User: The target is a bacterial polyhydroxyalkanoic acid synthase, possibly just one domain of it.

Target sequence: MHIQVPYKHSKDKLDAYNKTKSIITSDYFNQWDVEVEIECAEEHPRIIVQGSGFRLQVNFEETSCEAYLELGLKYKLFQGIIEKKITNELSRKL

Starting nanobody, numbered sequentially along the chain: QVQLQESGGGLVQAGGSLRLSCAASGSTSSLRIYGWYRQAPGKQRELVAVIFGTIKQYADSVKGRFTISRDNAKNTVYLQMDSLRPEDTAVYYCNAATVRLSPEDYWGQGTQVTVSS

Folding the sequences together gives this model.
């Protein structure tokens, strides 16, 4: 699943990356008891969230943030809800 | 360390109803996501209904006819199946899992549901 979010409130890709990095934390996922590993790579810039049965990769391009979501079988039916939540969160902040 | 036991399957006429139960026992406090899957002869197992916390989702083929629910006090998950059709005939499996990086994922033995026309 691919989500594109054009920047509205970010000066550039690094600004969008830093805003997203401050939101996407282990504490954010702990509210649902969901355990994740988060890799933040400023040099791209890119954020990768890896959980059991899902992977979210967010690439910060010049004018938009490009999110790629992979869902395992047990999360497959939640795809629409997750897509909407990611799109709304990123569109509001970036 | 977790065992799941399905019950409530059987033979029913088209248009009828069944309620499946899945009782969880053992070290259940970390289980977070529960699902019902089904597998018909010669087909792959498919996810039918899932519950995560209070959020419920259904396959399009059963939406409006099936209801998943959970009784936390009894550690039991239910699948209410109404308006049953012959194509709902399958072995139904309960699944429960943690949402941790090293997940625990448990399956029941399955219960047969047969819907006759």
């Amino acid at each position: 699943m691919h989500i594109q979010v054009p920047y509205k409130h970010s000066k550039d890709k690094l600004d969008a990356y830093n805003k997203t990095k401050s939101i996407i934390t282990s504490d954010y996922f702990n509210q649902w008891d969901v355990e994740v590993e988060i890799e933040c790579a400023e040099e791209h810039p890119r954020i990768i969230v890896q959980g059991s049965g899902f992977r979210l990769q967010v690439n910060f391009e010049e004018t938009s943030c490009e999110a790629y979501l992979e869902l395992g079988l047990k999360y497959k039916l939640f795809q629409g809800i997750i897509e909407k939540k990611i799109t709304n969160e990123l569109s509001r902040k970036l | 360390q977790v065992q799941l036991q399905e019950s409530g399957g059987g033979l029913v006429q088209a248009g009828g109803s069944l309620r499946l139960s899945c009782a969880a026992s053992g070290s259940t406090s970390s289980l977070r996501i529960y699902g019902w899957y089904r597998q018909a002869p010669g087909k792959q197992r498919e996810l039918v209904a899932v519950i995560f916390g209070t959020i419920k989702q259904y396959a399009d083929s059963v939406k409006g006819r099936f209801t998943i629910s959970r009784d936390n006090a009894k550690n039991t998950v239910y699948l209410q199946m109404d308006s049953l059709r012959p194509e709902d005939t399958a072995v139904y499996y309960c699944n429960a899992a943690t949402v941790r990086l090293s997940p625990e994922d448990y399956w029941g033995q399955g219960t047969q549901v047969t819907v006759s026309s």

Reply: All structures and outcomes here are computer predictions, and real binding may differ.

User: What does V99Y do? The binder's V99, in CDR3, rests against target V34 and shares a backbone hydrogen bond with target E35.

Reply: The modelled interface deteriorates sharply. The nanobody has no reliable placement on the target, probably because a tyrosine ring is too bulky where the two backbones run so close.

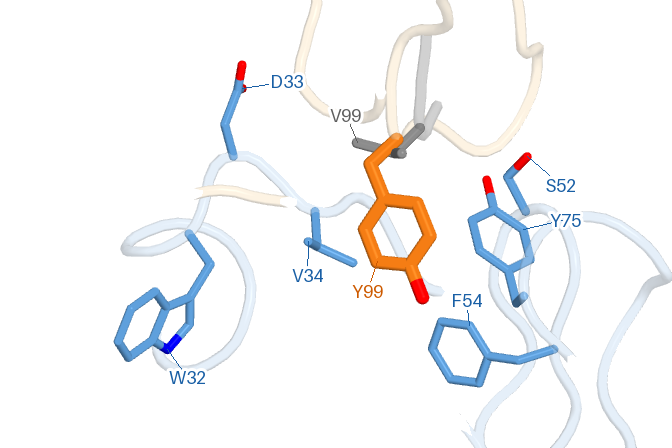
V99Y near target W32, D33, V34 and Y75, with the old side chain gray, the new one orange and target residues blue. Here and below, any dashes link polar atoms that lie close in one sampled model; a bond that most other predictions lack is treated as absent in the text.

User: How about I33F, F52I, Y58W and T98S together? I33 in CDR1 contacts target K74 and Y75, and F52 in CDR2 contacts target V34 and F78. Y58 and T98 only graze target L77 and K74, respectively.

Reply: Predicted binding is reduced, and the binding position becomes uncertain. Reshaping two hydrophobic contacts at once may spoil the fit, but no single replacement can be blamed.

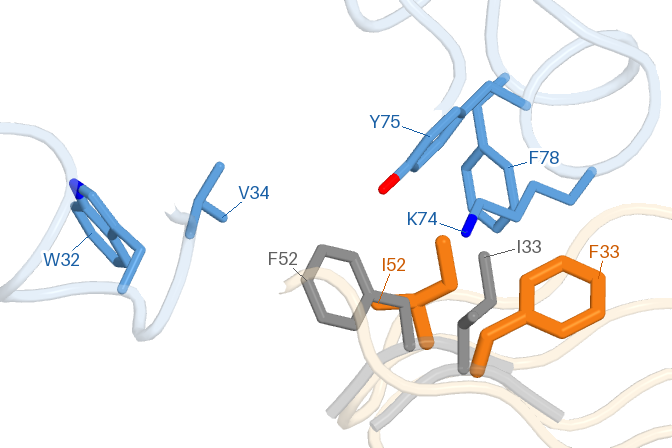
F52I and I33F with target V34, K74, Y75 and F78.

User: What if V99, beside target V34 and E35, loses its side chain through V99G?

Reply: Predicted binding is essentially unchanged, so the starting design remains the template for further variants. Glycine gives up the contact with target V34 but keeps the backbone bond to E35. This suggests that the main chain does the important work here.

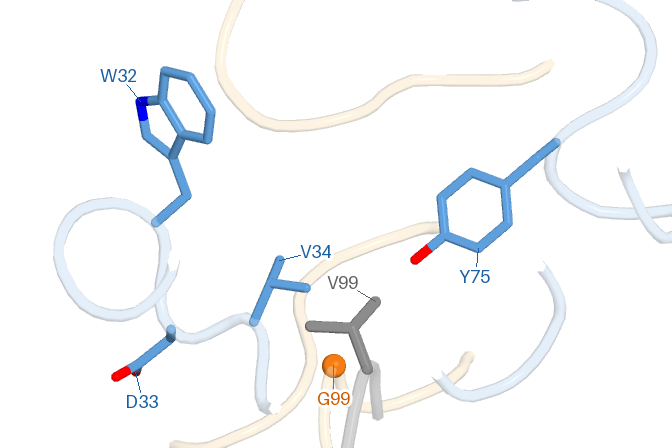
V99G beside target W32, D33, V34 and Y75.

User: And L101F? This CDR3 leucine lies against target E35, V36, E37 and G51, and its backbone hydrogen-bonds to E35.

Reply: Predicted binding is greatly reduced, with no dependable model of the complex. Both side chains are hydrophobic, but a rigid, flat ring probably cannot settle where the branched leucine fits.

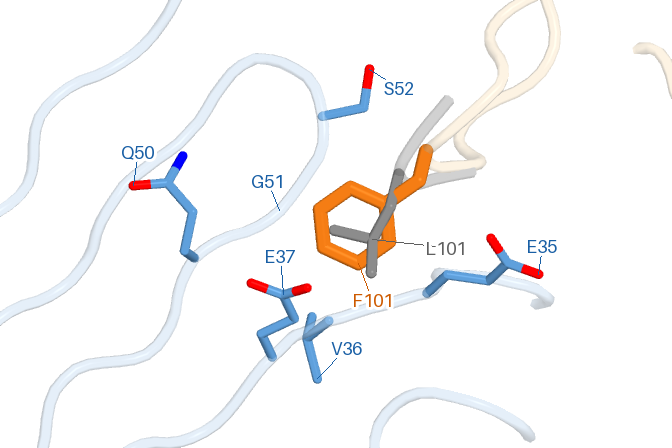
L101F among target E35, V36, E37 and G51.

User: What about Y58F, at the CDR2 tyrosine that brushes target L77?

Reply: The modelled interface deteriorates. Phenylalanine brushes target L77 just as lightly, so the contacts do not explain the cost of removing the hydroxyl.

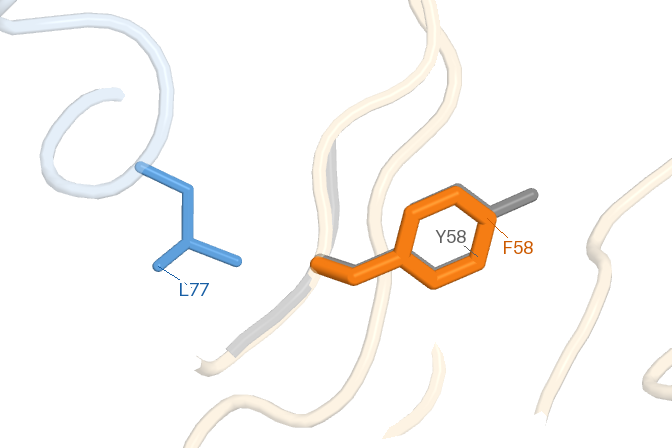
Y58F next to target L77.

User: R100 in CDR3 leans on target E35. What happens with R100S?

Reply: There is a large reduction in predicted binding, and the nanobody finds no convincing position. Serine has neither the reach nor the positive charge of arginine, and both may matter beside the target's acidic D33 and E35.

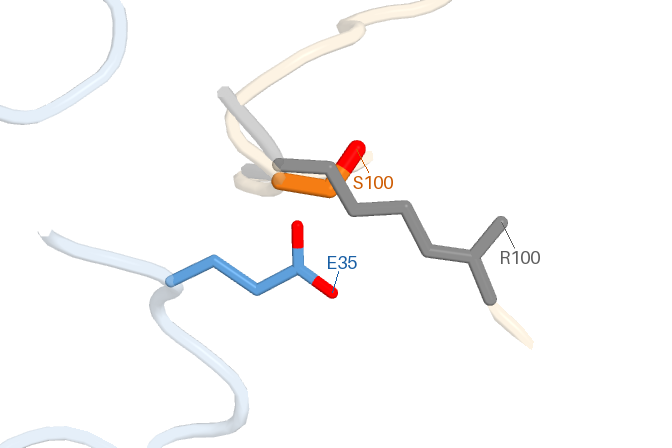
R100S beside target E35.

User: How does A97Q fare? The CDR3 alanine makes only a glancing contact with target K74.

Reply: The modelled interface deteriorates badly, leaving no trustworthy arrangement of the two proteins. The longer glutamine may crowd the target or disturb the base of CDR3, though so faint an original contact offers little evidence.

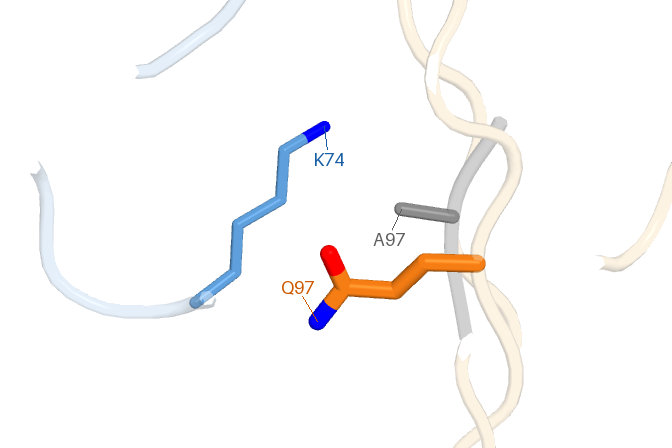
A97Q near target K74.

User: What about Y34V, at a CDR1 residue with no lasting target contact?

Reply: The modelled interface improves, and this variant becomes the template. The valine makes no lasting contact either, while the binder loses the salt bridge from R32 to target D33 and the contact from P103 to target S52. The contacts do not account for the gain, which may come indirectly from how the binder's loops settle.

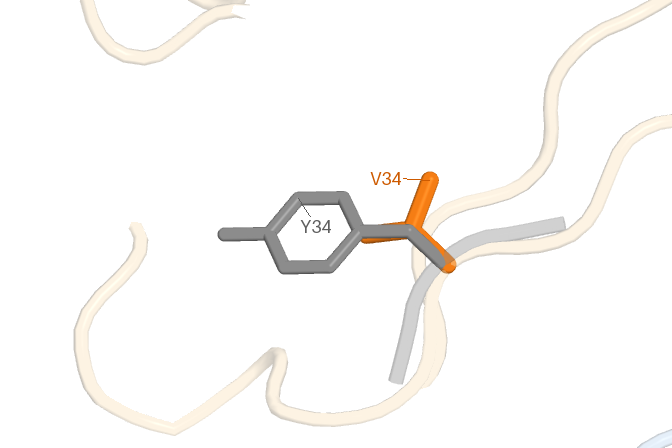
Y34V on the binder, with no target residue close enough to draw.

User: In this template, the binder's F52 rests on target F78. What does F52M do?

Reply: It reduces predicted binding. Methionine still reaches target F78, but a flexible chain probably matches that aromatic surface less well than a phenylalanine ring does.

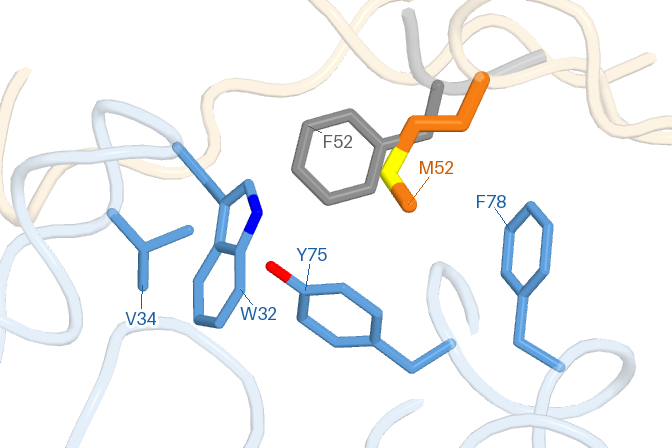
F52M with target W32, V34, Y75 and F78.

User: What about combining V50K, K56A, V99G and P103G? V50 in CDR2 contacts target L77 and F78, and V99 still meets target V34 and E35. K56 and P103 have no persistent partner on the target.

Reply: Predicted binding is improved, and all four replacements enter the template. K50 keeps the contacts with target L77 and F78 and adds hydrogen bonds to the backbone of L73 and K74. Lysine plausibly suits this loop because its hydrocarbon stem can lie on hydrophobic residues while its amine reaches backbone carbonyls.

G99 keeps its bond to target E35, G103 skims target S52 and K74, and A56 stays clear. The binder's R32 regains its salt bridge, and in the framework L47 gains target K76 while Y37 loses target L73. The gain cannot be assigned to any one replacement.

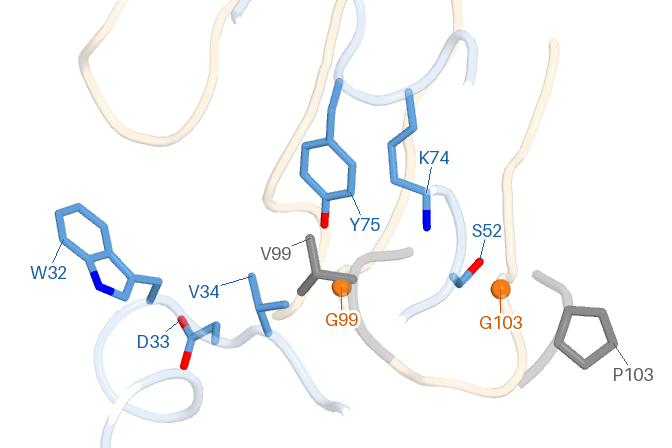
V99G and P103G with target D33, V34, S52 and K74.

User: The backbone of T98 in CDR3 now hydrogen-bonds to target K74. What is the effect of T98S alone?

Reply: The modelled interface deteriorates. The bond survives, but the binder's L47 loses contact with target K76. Threonine's branched side chain may help hold CDR3 in shape, a role that serine would fill less well.

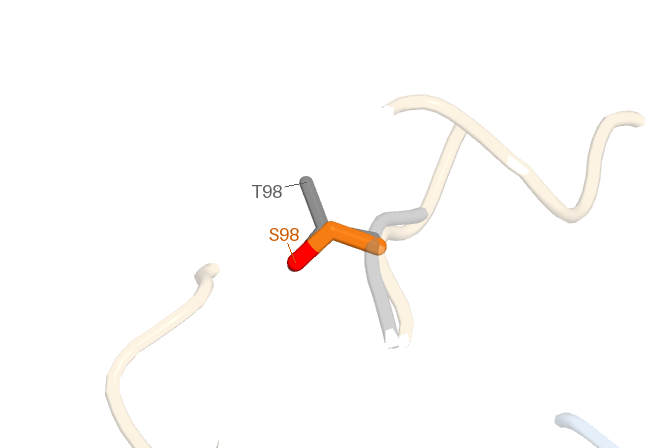
T98S on the binder, with no target residue near enough to show.

User: And G53N? That CDR2 glycine has no regular contact with the target.

Reply: Predicted binding is improved, so N53 joins the template. Asparagine hydrogen-bonds to the backbone of target W32, while the binder's R32 gives up its own bond to that backbone. The short amide is probably better placed to serve this site than the long, mobile arginine.

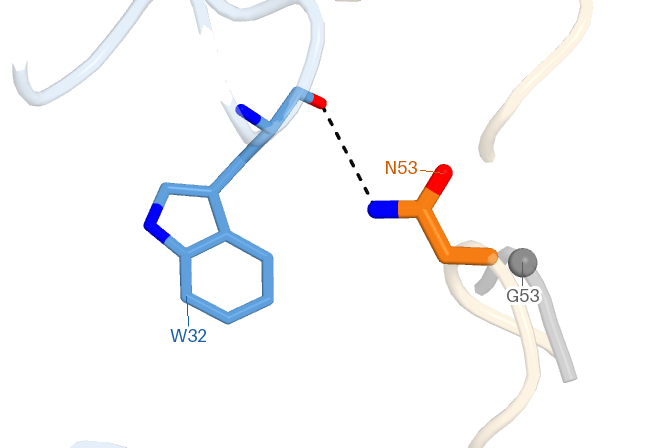
G53N beside target W32.

User: What does R100K do, where the arginine lies against target E35?

Reply: It leaves predicted binding about unchanged, and the template keeps arginine. Lysine holds the contact and forms salt bridges with target D33 and E35, without a net gain. Either long, positive side chain appears to suit this acidic patch.

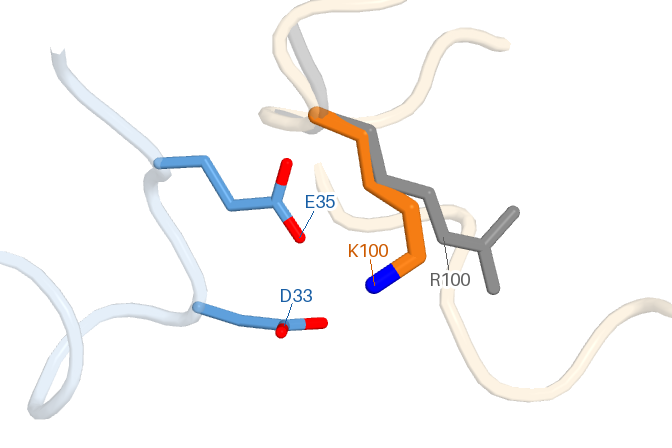
K100 from the R100K replacement, with target D33 and E35.

User: The binder's F52 now touches target V34, Y75 and F78. How about F52V?

Reply: The modelled interface deteriorates severely. Valine keeps target Y75 and F78 but loses V34. Although the binder's I55 picks up target I81, L47 loses target L73, K50 loses target L77, and N53 loses its bond to target W32. Valine seems too small to fill the hydrophobic patch, letting neighbouring contacts slip.

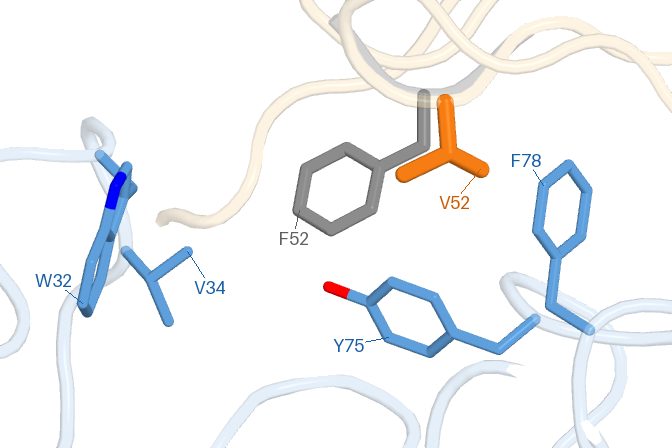
F52V among target W32, V34, Y75 and F78.

User: And F52W, putting a larger ring against the same three target residues?

Reply: Predicted binding is reduced, though less than with valine. Tryptophan contacts target Y75, F78 and I82 but misses V34, and the bond from N53 to target W32 disappears. The bigger ring probably shifts CDR2, which suggests that the site calls for a particular size and shape.

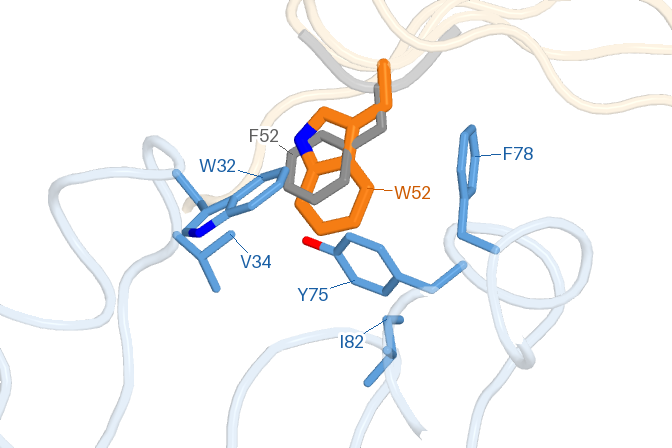
F52W among target V34, Y75, F78 and I82.

User: What about R32Y, A59M, R100E and L101N together? R32 forms a salt bridge with target D33, and A59 grazes target L77. R100 touches target E35, and L101 spans target E35, V36, E37 and G51.

Reply: Predicted binding is heavily reduced, and no credible binding position emerges. The variant removes two positive charges near the acidic patch, adds a negative one and makes a hydrophobic contact polar. Any of these could contribute, and their effects cannot be separated.

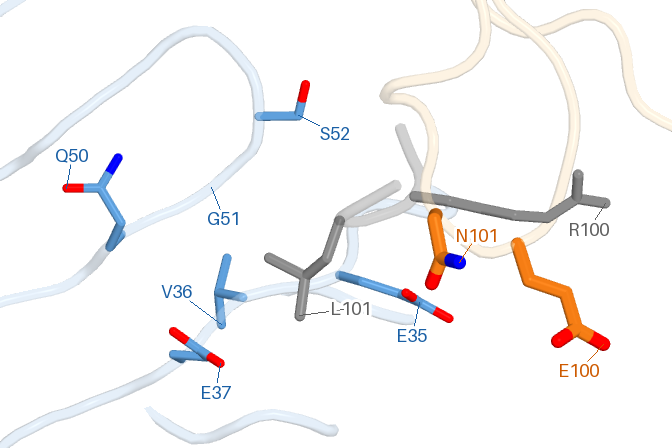
L101N and R100E laid onto the template's pose, with target E35, V36, E37 and G51.

User: How does R100F fare, with a ring replacing the arginine against target E35?

Reply: The modelled interface deteriorates markedly, and the placement is again unreliable. Since serine is also poorly tolerated and lysine is accepted, the position probably needs positive charge on a flexible chain, which bulk alone cannot replace.

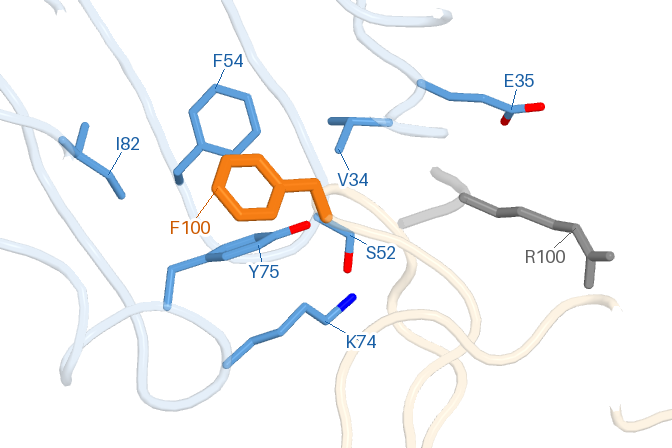
R100F laid onto the template's pose, with target V34, E35, S52, K74 and Y75.

User: What happens with K50V, F52Y, G99S and L101V? K50 bonds to the target backbone at L73 and K74 and touches L77 and F78. F52 contacts target V34, Y75 and F78, G99 pairs with target E35, and L101 covers target E35, V36, E37 and G51.

Reply: Predicted binding is strongly reduced. V50 keeps the hydrophobic contacts but loses both hydrogen bonds. Y52 retains only target F78 and bonds to the backbone of target W32, which N53 lets go. S99 touches target V34 and bonds to the backbone of D33 instead of E35, while V101 keeps only its packing against target E35 and G51.

The binder's Y37 regains target L73 and R100 forms a salt bridge with target D33, but L47 loses target K76. Losing both CDR3 backbone bonds to target E35 may matter, though no replacement is isolated.

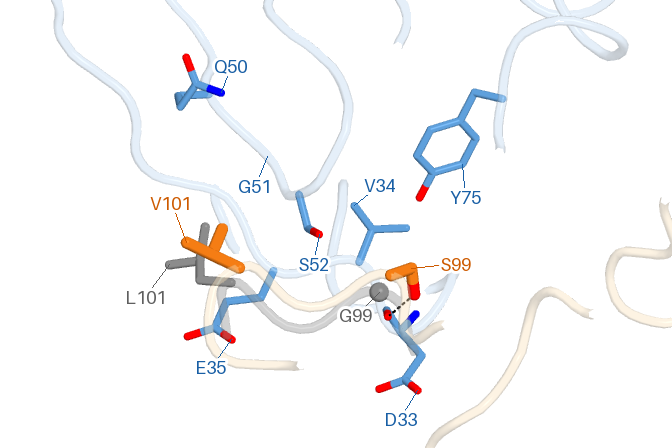
L101V and G99S with target D33, V34, E35 and G51.

User: Which design is best overall?

Reply: It is the template carrying Y34V, V50K, G53N, K56A, V99G and P103G. Its predicted binding is greatly improved over the start, and its interface is modelled with confidence.

Final sequence: QVQLQESGGGLVQAGGSLRLSCAASGSTSSLRIVGWYRQAPGKQRELVAKIFNTIAQYADSVKGRFTISRDNAKNTVYLQMDSLRPEDTAVYYCNAATGRLSGEDYWGQGTQVTVSS

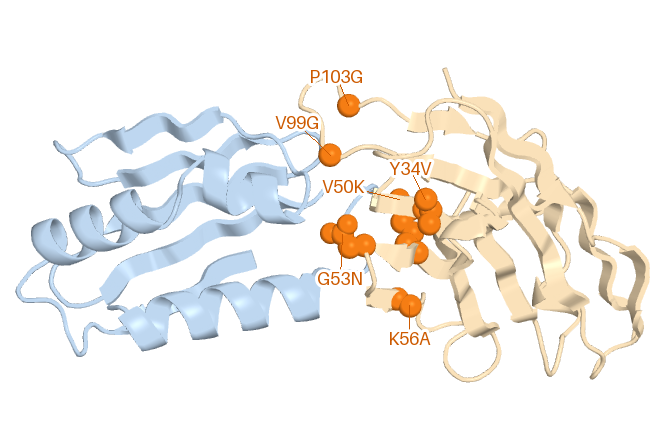
The whole final complex, with the target pale blue, the binder pale orange and side chains that differ from the start as orange spheres.

User: What does this target want from a binder?

Reply: The predictions favor a binder that grips two target loops. Along the target's D33 to V36, CDR3 supplies backbone hydrogen bonds from positions 99 and 101. Binder position 99 suits glycine or valine, 100 suits arginine or lysine, and 101 suits leucine. The binder's R32 pairs with target D33, and N53 bonds to the backbone of nearby target W32.

On the target's L73 to F78 loop, the binder's I33, L47, F52 and Q57 provide packing, with phenylalanine the best of the residues tried at 52. K50 adds both packing and hydrogen bonds, although its benefit is seen only in combination, and the backbone of T98 bonds to target K74. Away from direct contact, valine is favored over tyrosine at binder position 34.

The predictions argue against large rings at binder positions 99 and 101, losing the positive charge at 100, enlarging A97 to glutamine, and shrinking or enlarging F52. Even the conservative Y58F and T98S are disfavored, so keeping a residue's visible contacts does not guarantee keeping its predicted contribution.